Mutating a minibinder against ribose 5-phosphate isomerase B

The starting design was a 94-residue minibinder that laid two helices against a mostly helical patch of bacterial ribose 5-phosphate isomerase B. Every structure here was computed, and every outcome was inferred from those models, not from measurement.

Target sequence: MSKEQVKNIALGADHGAFELKEKLKTYLGVIGYKIIDVGTDSKLPVDYPDFAYKVAKKVVSGECDRGIMLDGAGIGSSMVCNKVKGIRAALCWSPKTIVNSRQHNNANVLTMGSAQHDETDVFSMAKLWLETDFEGGRHWPRINKMMSIEKK

Starting design: ESEFQKAAKRLQERLEKATSPEELKTIAEAAFLYLAVELRQWKEKDENGKDVEESEEKLEEILEFLIKMKKLFKKKIEDGDDDEDEDEEEEERR

In silico complex, binder last:
Amino acid sequence: MSKEQVKNIALGADHGAFELKEKLKTYLGVIGYKIIDVGTDSKLPVDYPDFAYKVAKKVVSGECDRGIMLDGAGIGSSMVCNKVKGIRAALCWSPKTIVNSRQHNNANVLTMGSAQHDETDVFSMAKLWLETDFEGGRHWPRINKMMSIEKK
Amino acid sequence: ESEFQKAAKRLQERLEKATSPEELKTIAEAAFLYLAVELRQWKEKDENGKDVEESEEKLEEILEFLIKMKKLFKKKIEDGDDDEDEDEEEEERR
Repeated sequence: MSKEQVKNIALGADHGAFELKEKLKTYLGVIGYKIIDVGTDSKLPVDYPDFAYKVAKKVVSGECDRGIMLDGAGIGSSMVCNKVKGIRAALCWSPKTIVNSRQHNNANVLTMGSAQHDETDVFSMAKLWLETDFEGGRHWPRINKMMSIEKK
Repeated sequence: ESEFQKAAKRLQERLEKATSPEELKTIAEAAFLYLAVELRQWKEKDENGKDVEESEEKLEEILEFLIKMKKLFKKKIEDGDDDEDEDEEEEERR
């Protein structure tokens, strides 16, 4: 069991990942998380940066403990989220990158490519990411250096 | 209380509130996806040097979850049928 008390999760997607987002929302609720769904609300075309930004804002405001954003490849959403002060967004594509993003890098936003994975992989990686604690300790000095960059 | 039992309780709560066939489909899909993720993670943990006793416990938990889900969905369907029978007003007492 994770020692961090993660409960409120911001969840967003573009139109291409809309159906996956709806299924992920339901799955995460079944395993005990409260989901704050920032959209999109349909398969109608949207611009992914709008929703990545909303996910990031929910996390930095403290309304949500962590955020998850889905788009086609996940790459652009990671870039958008990382422009928001206080965000450490990680694009992940495997269990190893999921664990590293949490244990070593204290990522507070996860991005994934909906076109890159089967649905079960997405759900499994999201669960693992939400259950994985930051290791702290020797990793803090590097996190502090990372975060100091946005103050420059 | 196991994580399977917690998930089953949450699924039961959602099922009790469901009022449409679409909601029932969504909940059934959620139960399936929950198991799919658990089986995938069990397989990944079991990759090398497996504990036979732990594997038997996991299998038993999965079977109990399946049995509980079957009972819950069957009861929901039967309650819908019983509602039709119970909707006939008993004529008022005279």

On binder helix 1, R10 and L11 rested against target V30, with R10 also hydrogen bonding to its backbone and touching target G32. Helix 2 supplied most of the nonpolar contact: A30 met target T26, L33 met target K23 and F123, Y34 covered target Y27, V30 and I31, and V37 lay against target Y27, F123 and S124. Around them, binder E29, E38 and R40 formed salt bridges with target K23, K127 and D121, respectively, while Q41 hydrogen bonded to target S124 and K127.

1. With L11F, predicted affinity rose sharply, and this candidate became the best design so far. The phenylalanine on helix 1 touched target V30, as the leucine had. Elsewhere, binder R14 reached target G29 and binder T26 met target E22 and K23, while R10, Y34 and V37 lost target G32, V30 and Y27, respectively. The larger ring may have reseated both helices.

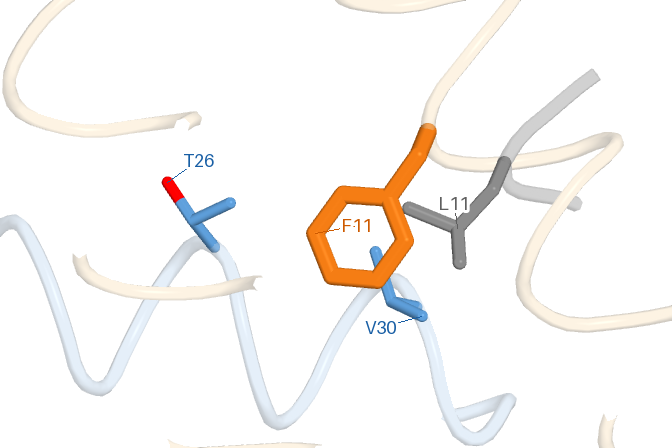
L11F beside target T26 and V30, with the old side chain gray, the new one orange and target residues blue. The close-ups each come from a single predicted structure, whose polar contacts are dashed; the text follows the consensus of the predictions, so the two can differ.

2. E29G left predicted affinity about the same, and the mutation was not kept. Glutamate on helix 2 had formed a salt bridge with target K23, which glycine hardly reached. Exposed charge pairs often contribute little because water competes for both partners, and that may have applied here.

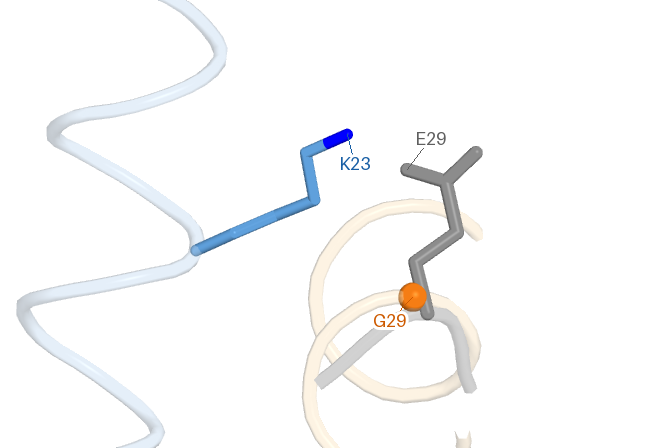
E29G beside target K23.

3. Y34F lowered predicted affinity. Without its hydroxyl, this helix 2 ring stayed on target Y27 but left I31. Binder A30 and A36 picked up target K23 and T120, respectively, yet the salt bridge from binder E38 to target K127 disappeared. The hydroxyl may have helped set the position of the helix.

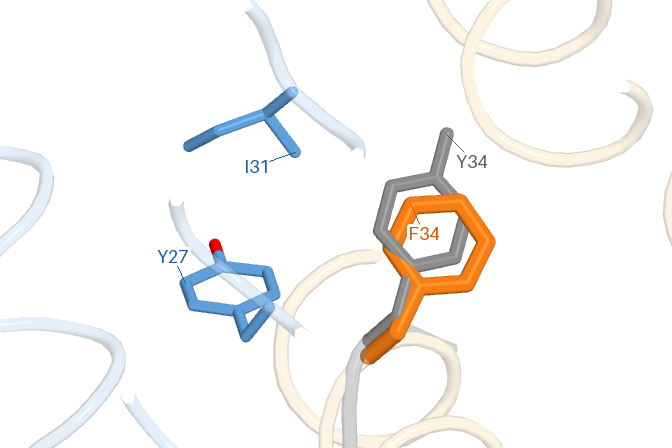
Y34F with target Y27 and I31.

4. For L33E+Y34I, predicted affinity fell steeply. In the best design so far, L33 lay against target E119, T120 and F123, and Y34 against target Y27 and I31. The candidate could not be placed reliably, so its contacts were unknown. Burying a charge and removing an aromatic ring could each have been costly.

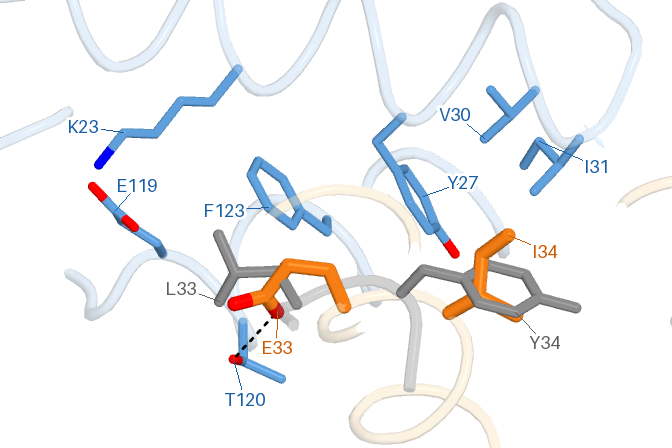
L33E+Y34I among target K23, Y27, V30, I31, E119, T120 and F123.

5. F11W+E29Q brought a large fall in predicted affinity. F11 had touched target V30 and E29 had paired with target K23, but no trustworthy arrangement emerged for their replacements. Since glycine had been tolerated at 29, an oversized tryptophan was the likelier cause, though it was not tested alone.

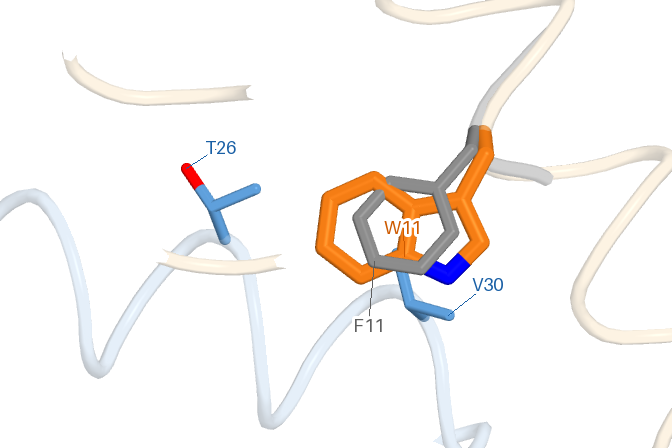
F11W next to target T26 and V30.

6. When A7P was introduced, predicted affinity fell sharply. Both alanine and proline only grazed target V30, so the contacts did not explain the result. Proline lacks the backbone hydrogen that a helix uses for hydrogen bonding, and it probably distorted helix 1 one turn before binder R10 and F11.

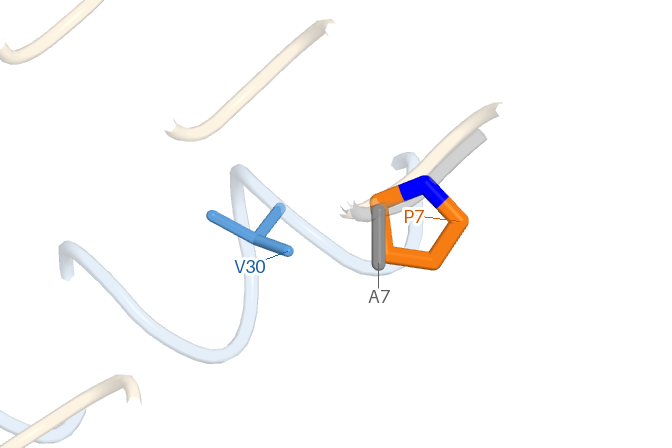
A7P near target V30.

7. Q41Y sent predicted affinity far down. The glutamine on helix 2 had hydrogen bonded to target K127, whereas with tyrosine the binder's placement became uncertain. A bulky, rigid ring may not have fitted where a slender polar side chain had reached the lysine.

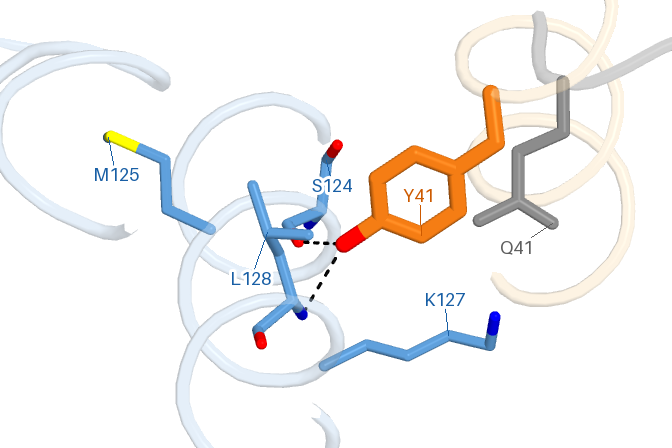
Q41Y with target S124, M125, K127 and L128.

8. Under Y34F+R40I, predicted affinity dropped a long way. Y34 had covered target Y27 and I31, and R40, further along helix 2, had paired with target D121; the new complex was too uncertain to read. Y34F alone had cost less, which suggested that replacing the arginine's charge with a nonpolar group added to the damage.

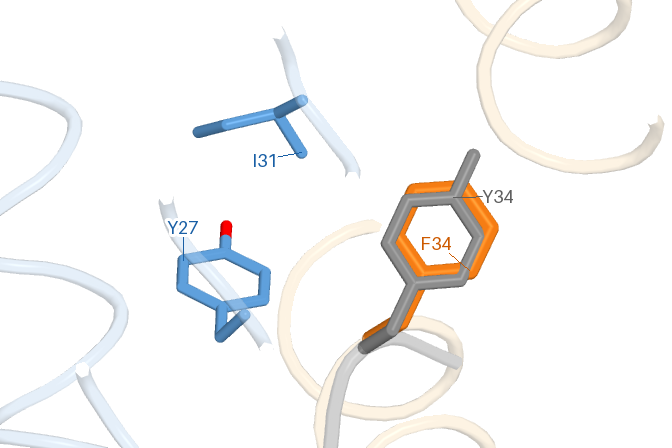
Y34F, one mutation of the pair, beside target Y27 and I31.

9. With A36V, predicted affinity fell. Alanine on helix 2 had only brushed target T120, and valine made fuller contact, so lost packing was not the explanation. Valine branches close to the backbone and suits helices less well than alanine, which may have outweighed the added contact.

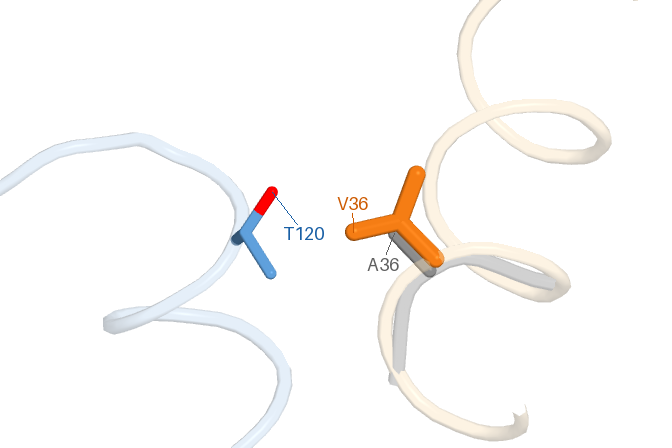
A36V next to target T120.

10. E29M+A36K lowered predicted affinity greatly. Methionine gave up the salt bridge to target K23 and found no lasting partner, while lysine pressed against target T120. Given the earlier tolerance at 29 and the result with valine, position 36 seemed to prefer a small residue, although the two effects were not separated.

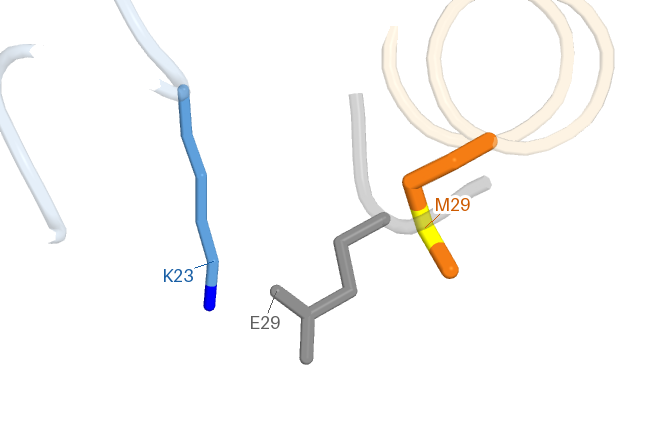
E29M beside target K23.

11. After L33N, predicted affinity declined. Asparagine kept target F123 but lost E119 and T120. Binder R14 and T26 gave up the contacts gained in candidate 1, R10 and V37 recovered their earlier ones, and binder E29 came near the like charge of target E119. A shorter, polar side chain probably filled this site less well than leucine.

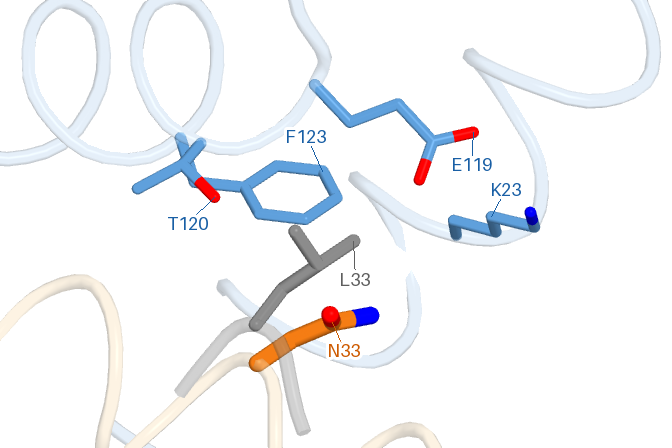
L33N among target K23, E119, T120 and F123.

12. Q41E raised predicted affinity and joined L11F in the best design so far. The hydrogen bond to target K127 became a salt bridge, with the glutamate also lying against the lysine. Glutamate has nearly the shape of glutamine, so it probably added a complementary charge without crowding the site.

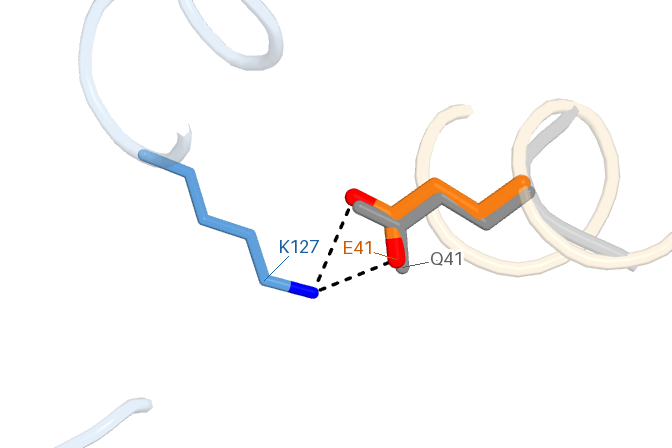
Q41E facing target K127.

13. With E29G+L66K, predicted affinity rose, and both mutations were carried forward. Glycine gave up the salt bridge to target K23, and position 66 on helix 3 had no consistent target contact before or after. Binder R14 moved from target G29 to target T26, and R40 gained target T120. E29G alone had been neutral in an earlier background, hinting at an indirect role for L66K or the combination, but the contacts left the cause open.

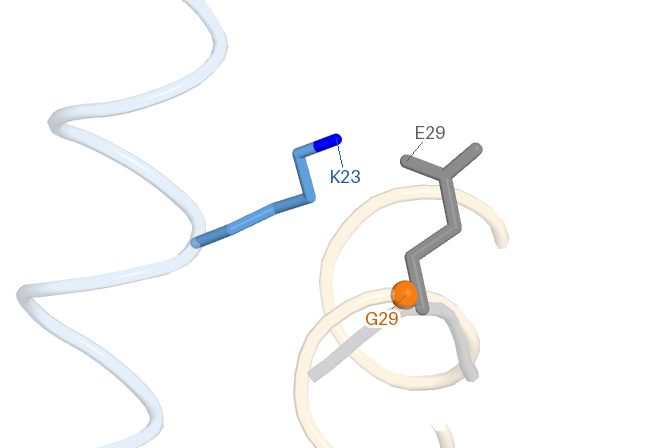
E29G, one mutation of the pair, near target K23.

14. L33I made predicted affinity fall. Isoleucine retained target E119 and F123 but lost T120, and binder R14 came away from target T26. The two isomers are similarly nonpolar, so the site appeared to depend on the shape of leucine, which branches further from the backbone.

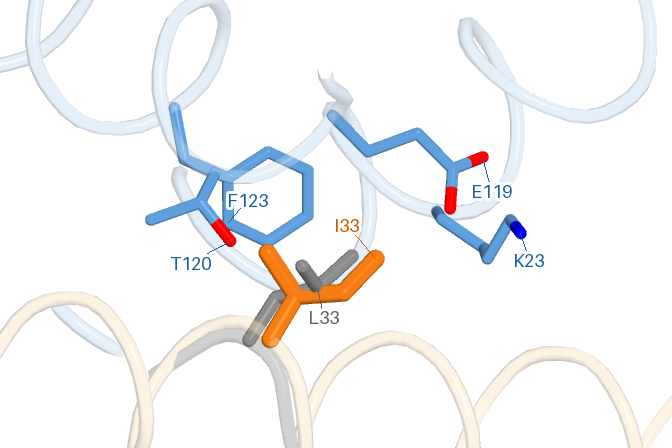
L33I among target K23, E119, T120 and F123.

15. For G29D, predicted affinity held roughly steady, and glycine stayed. Aspartate restored a salt bridge to target K23, but binder K25 now sat near that same positive charge. Repulsion may have offset the attraction, or, as candidate 2 suggested, the bridge was simply worth little.

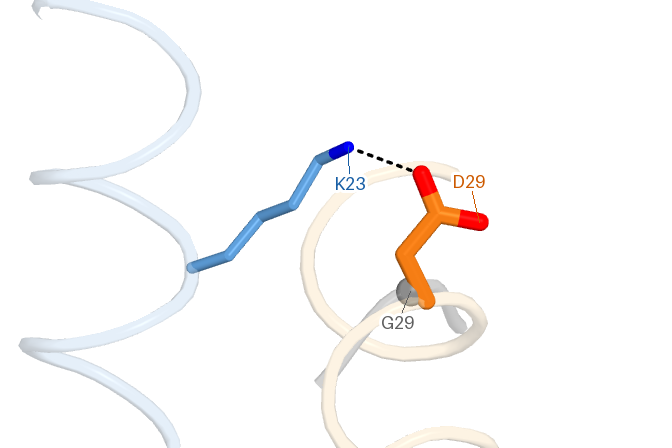
G29D beside target K23.

16. R10L+F11M reduced predicted affinity. Leucine still touched target V30 but could not hydrogen bond to its backbone as arginine had, while methionine reached target T26 as well as V30. Binder A7 and L33 gained target V30 and K23, whereas R14 and R40 lost target T26 and T120, respectively. The missing hydrogen bond, the missing ring or both could have been responsible.

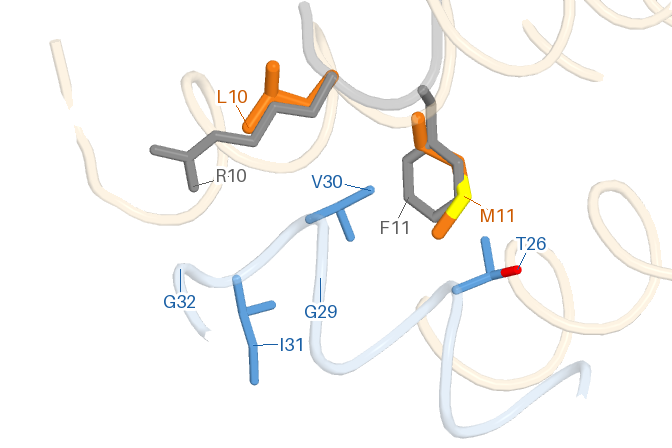
R10L+F11M with target T26, G29, V30, I31 and G32.

The best design overall was candidate 13, which carried L11F+E29G+Q41E+L66K. Its interface was modelled with confidence, and its predicted affinity was far above that of the start.

Final design: ESEFQKAAKRFQERLEKATSPEELKTIAGAAFLYLAVELREWKEKDENGKDVEESEEKLEEILEFKIKMKKLFKKKIEDGDDDEDEDEEEEERR

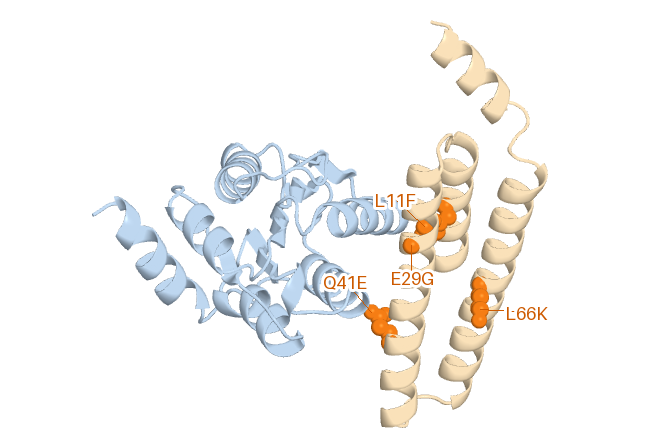
The whole final complex, with the target pale blue, the binder pale orange and side chains that differ from the start as orange spheres.

The predictions favored a closely fitted, largely nonpolar center: phenylalanine at binder position 11 against target V30, leucine at 33 against target E119, T120 and F123, and tyrosine at 34 across target Y27 and I31. Binder R14, T26, A30 and V37 extended this surface, though none was varied. Around it, the favored design had arginine at 10 reaching the backbone of target V30, arginine at 40 opposite target D121, and glutamates at 38 and 41 sharing target K127. Of these charges, only the one at 41 was tested alone. Position 29 needed no salt bridge, and position 36 did best as alanine.

The same predictions argued against proline in helix 1, larger residues at 36, an aromatic ring at 41, a polar or differently branched residue at 33, and loss of the hydroxyl at 34. Tryptophan at 11 and a nonpolar residue at 40 also looked unfavorable, on the weaker evidence of paired mutations.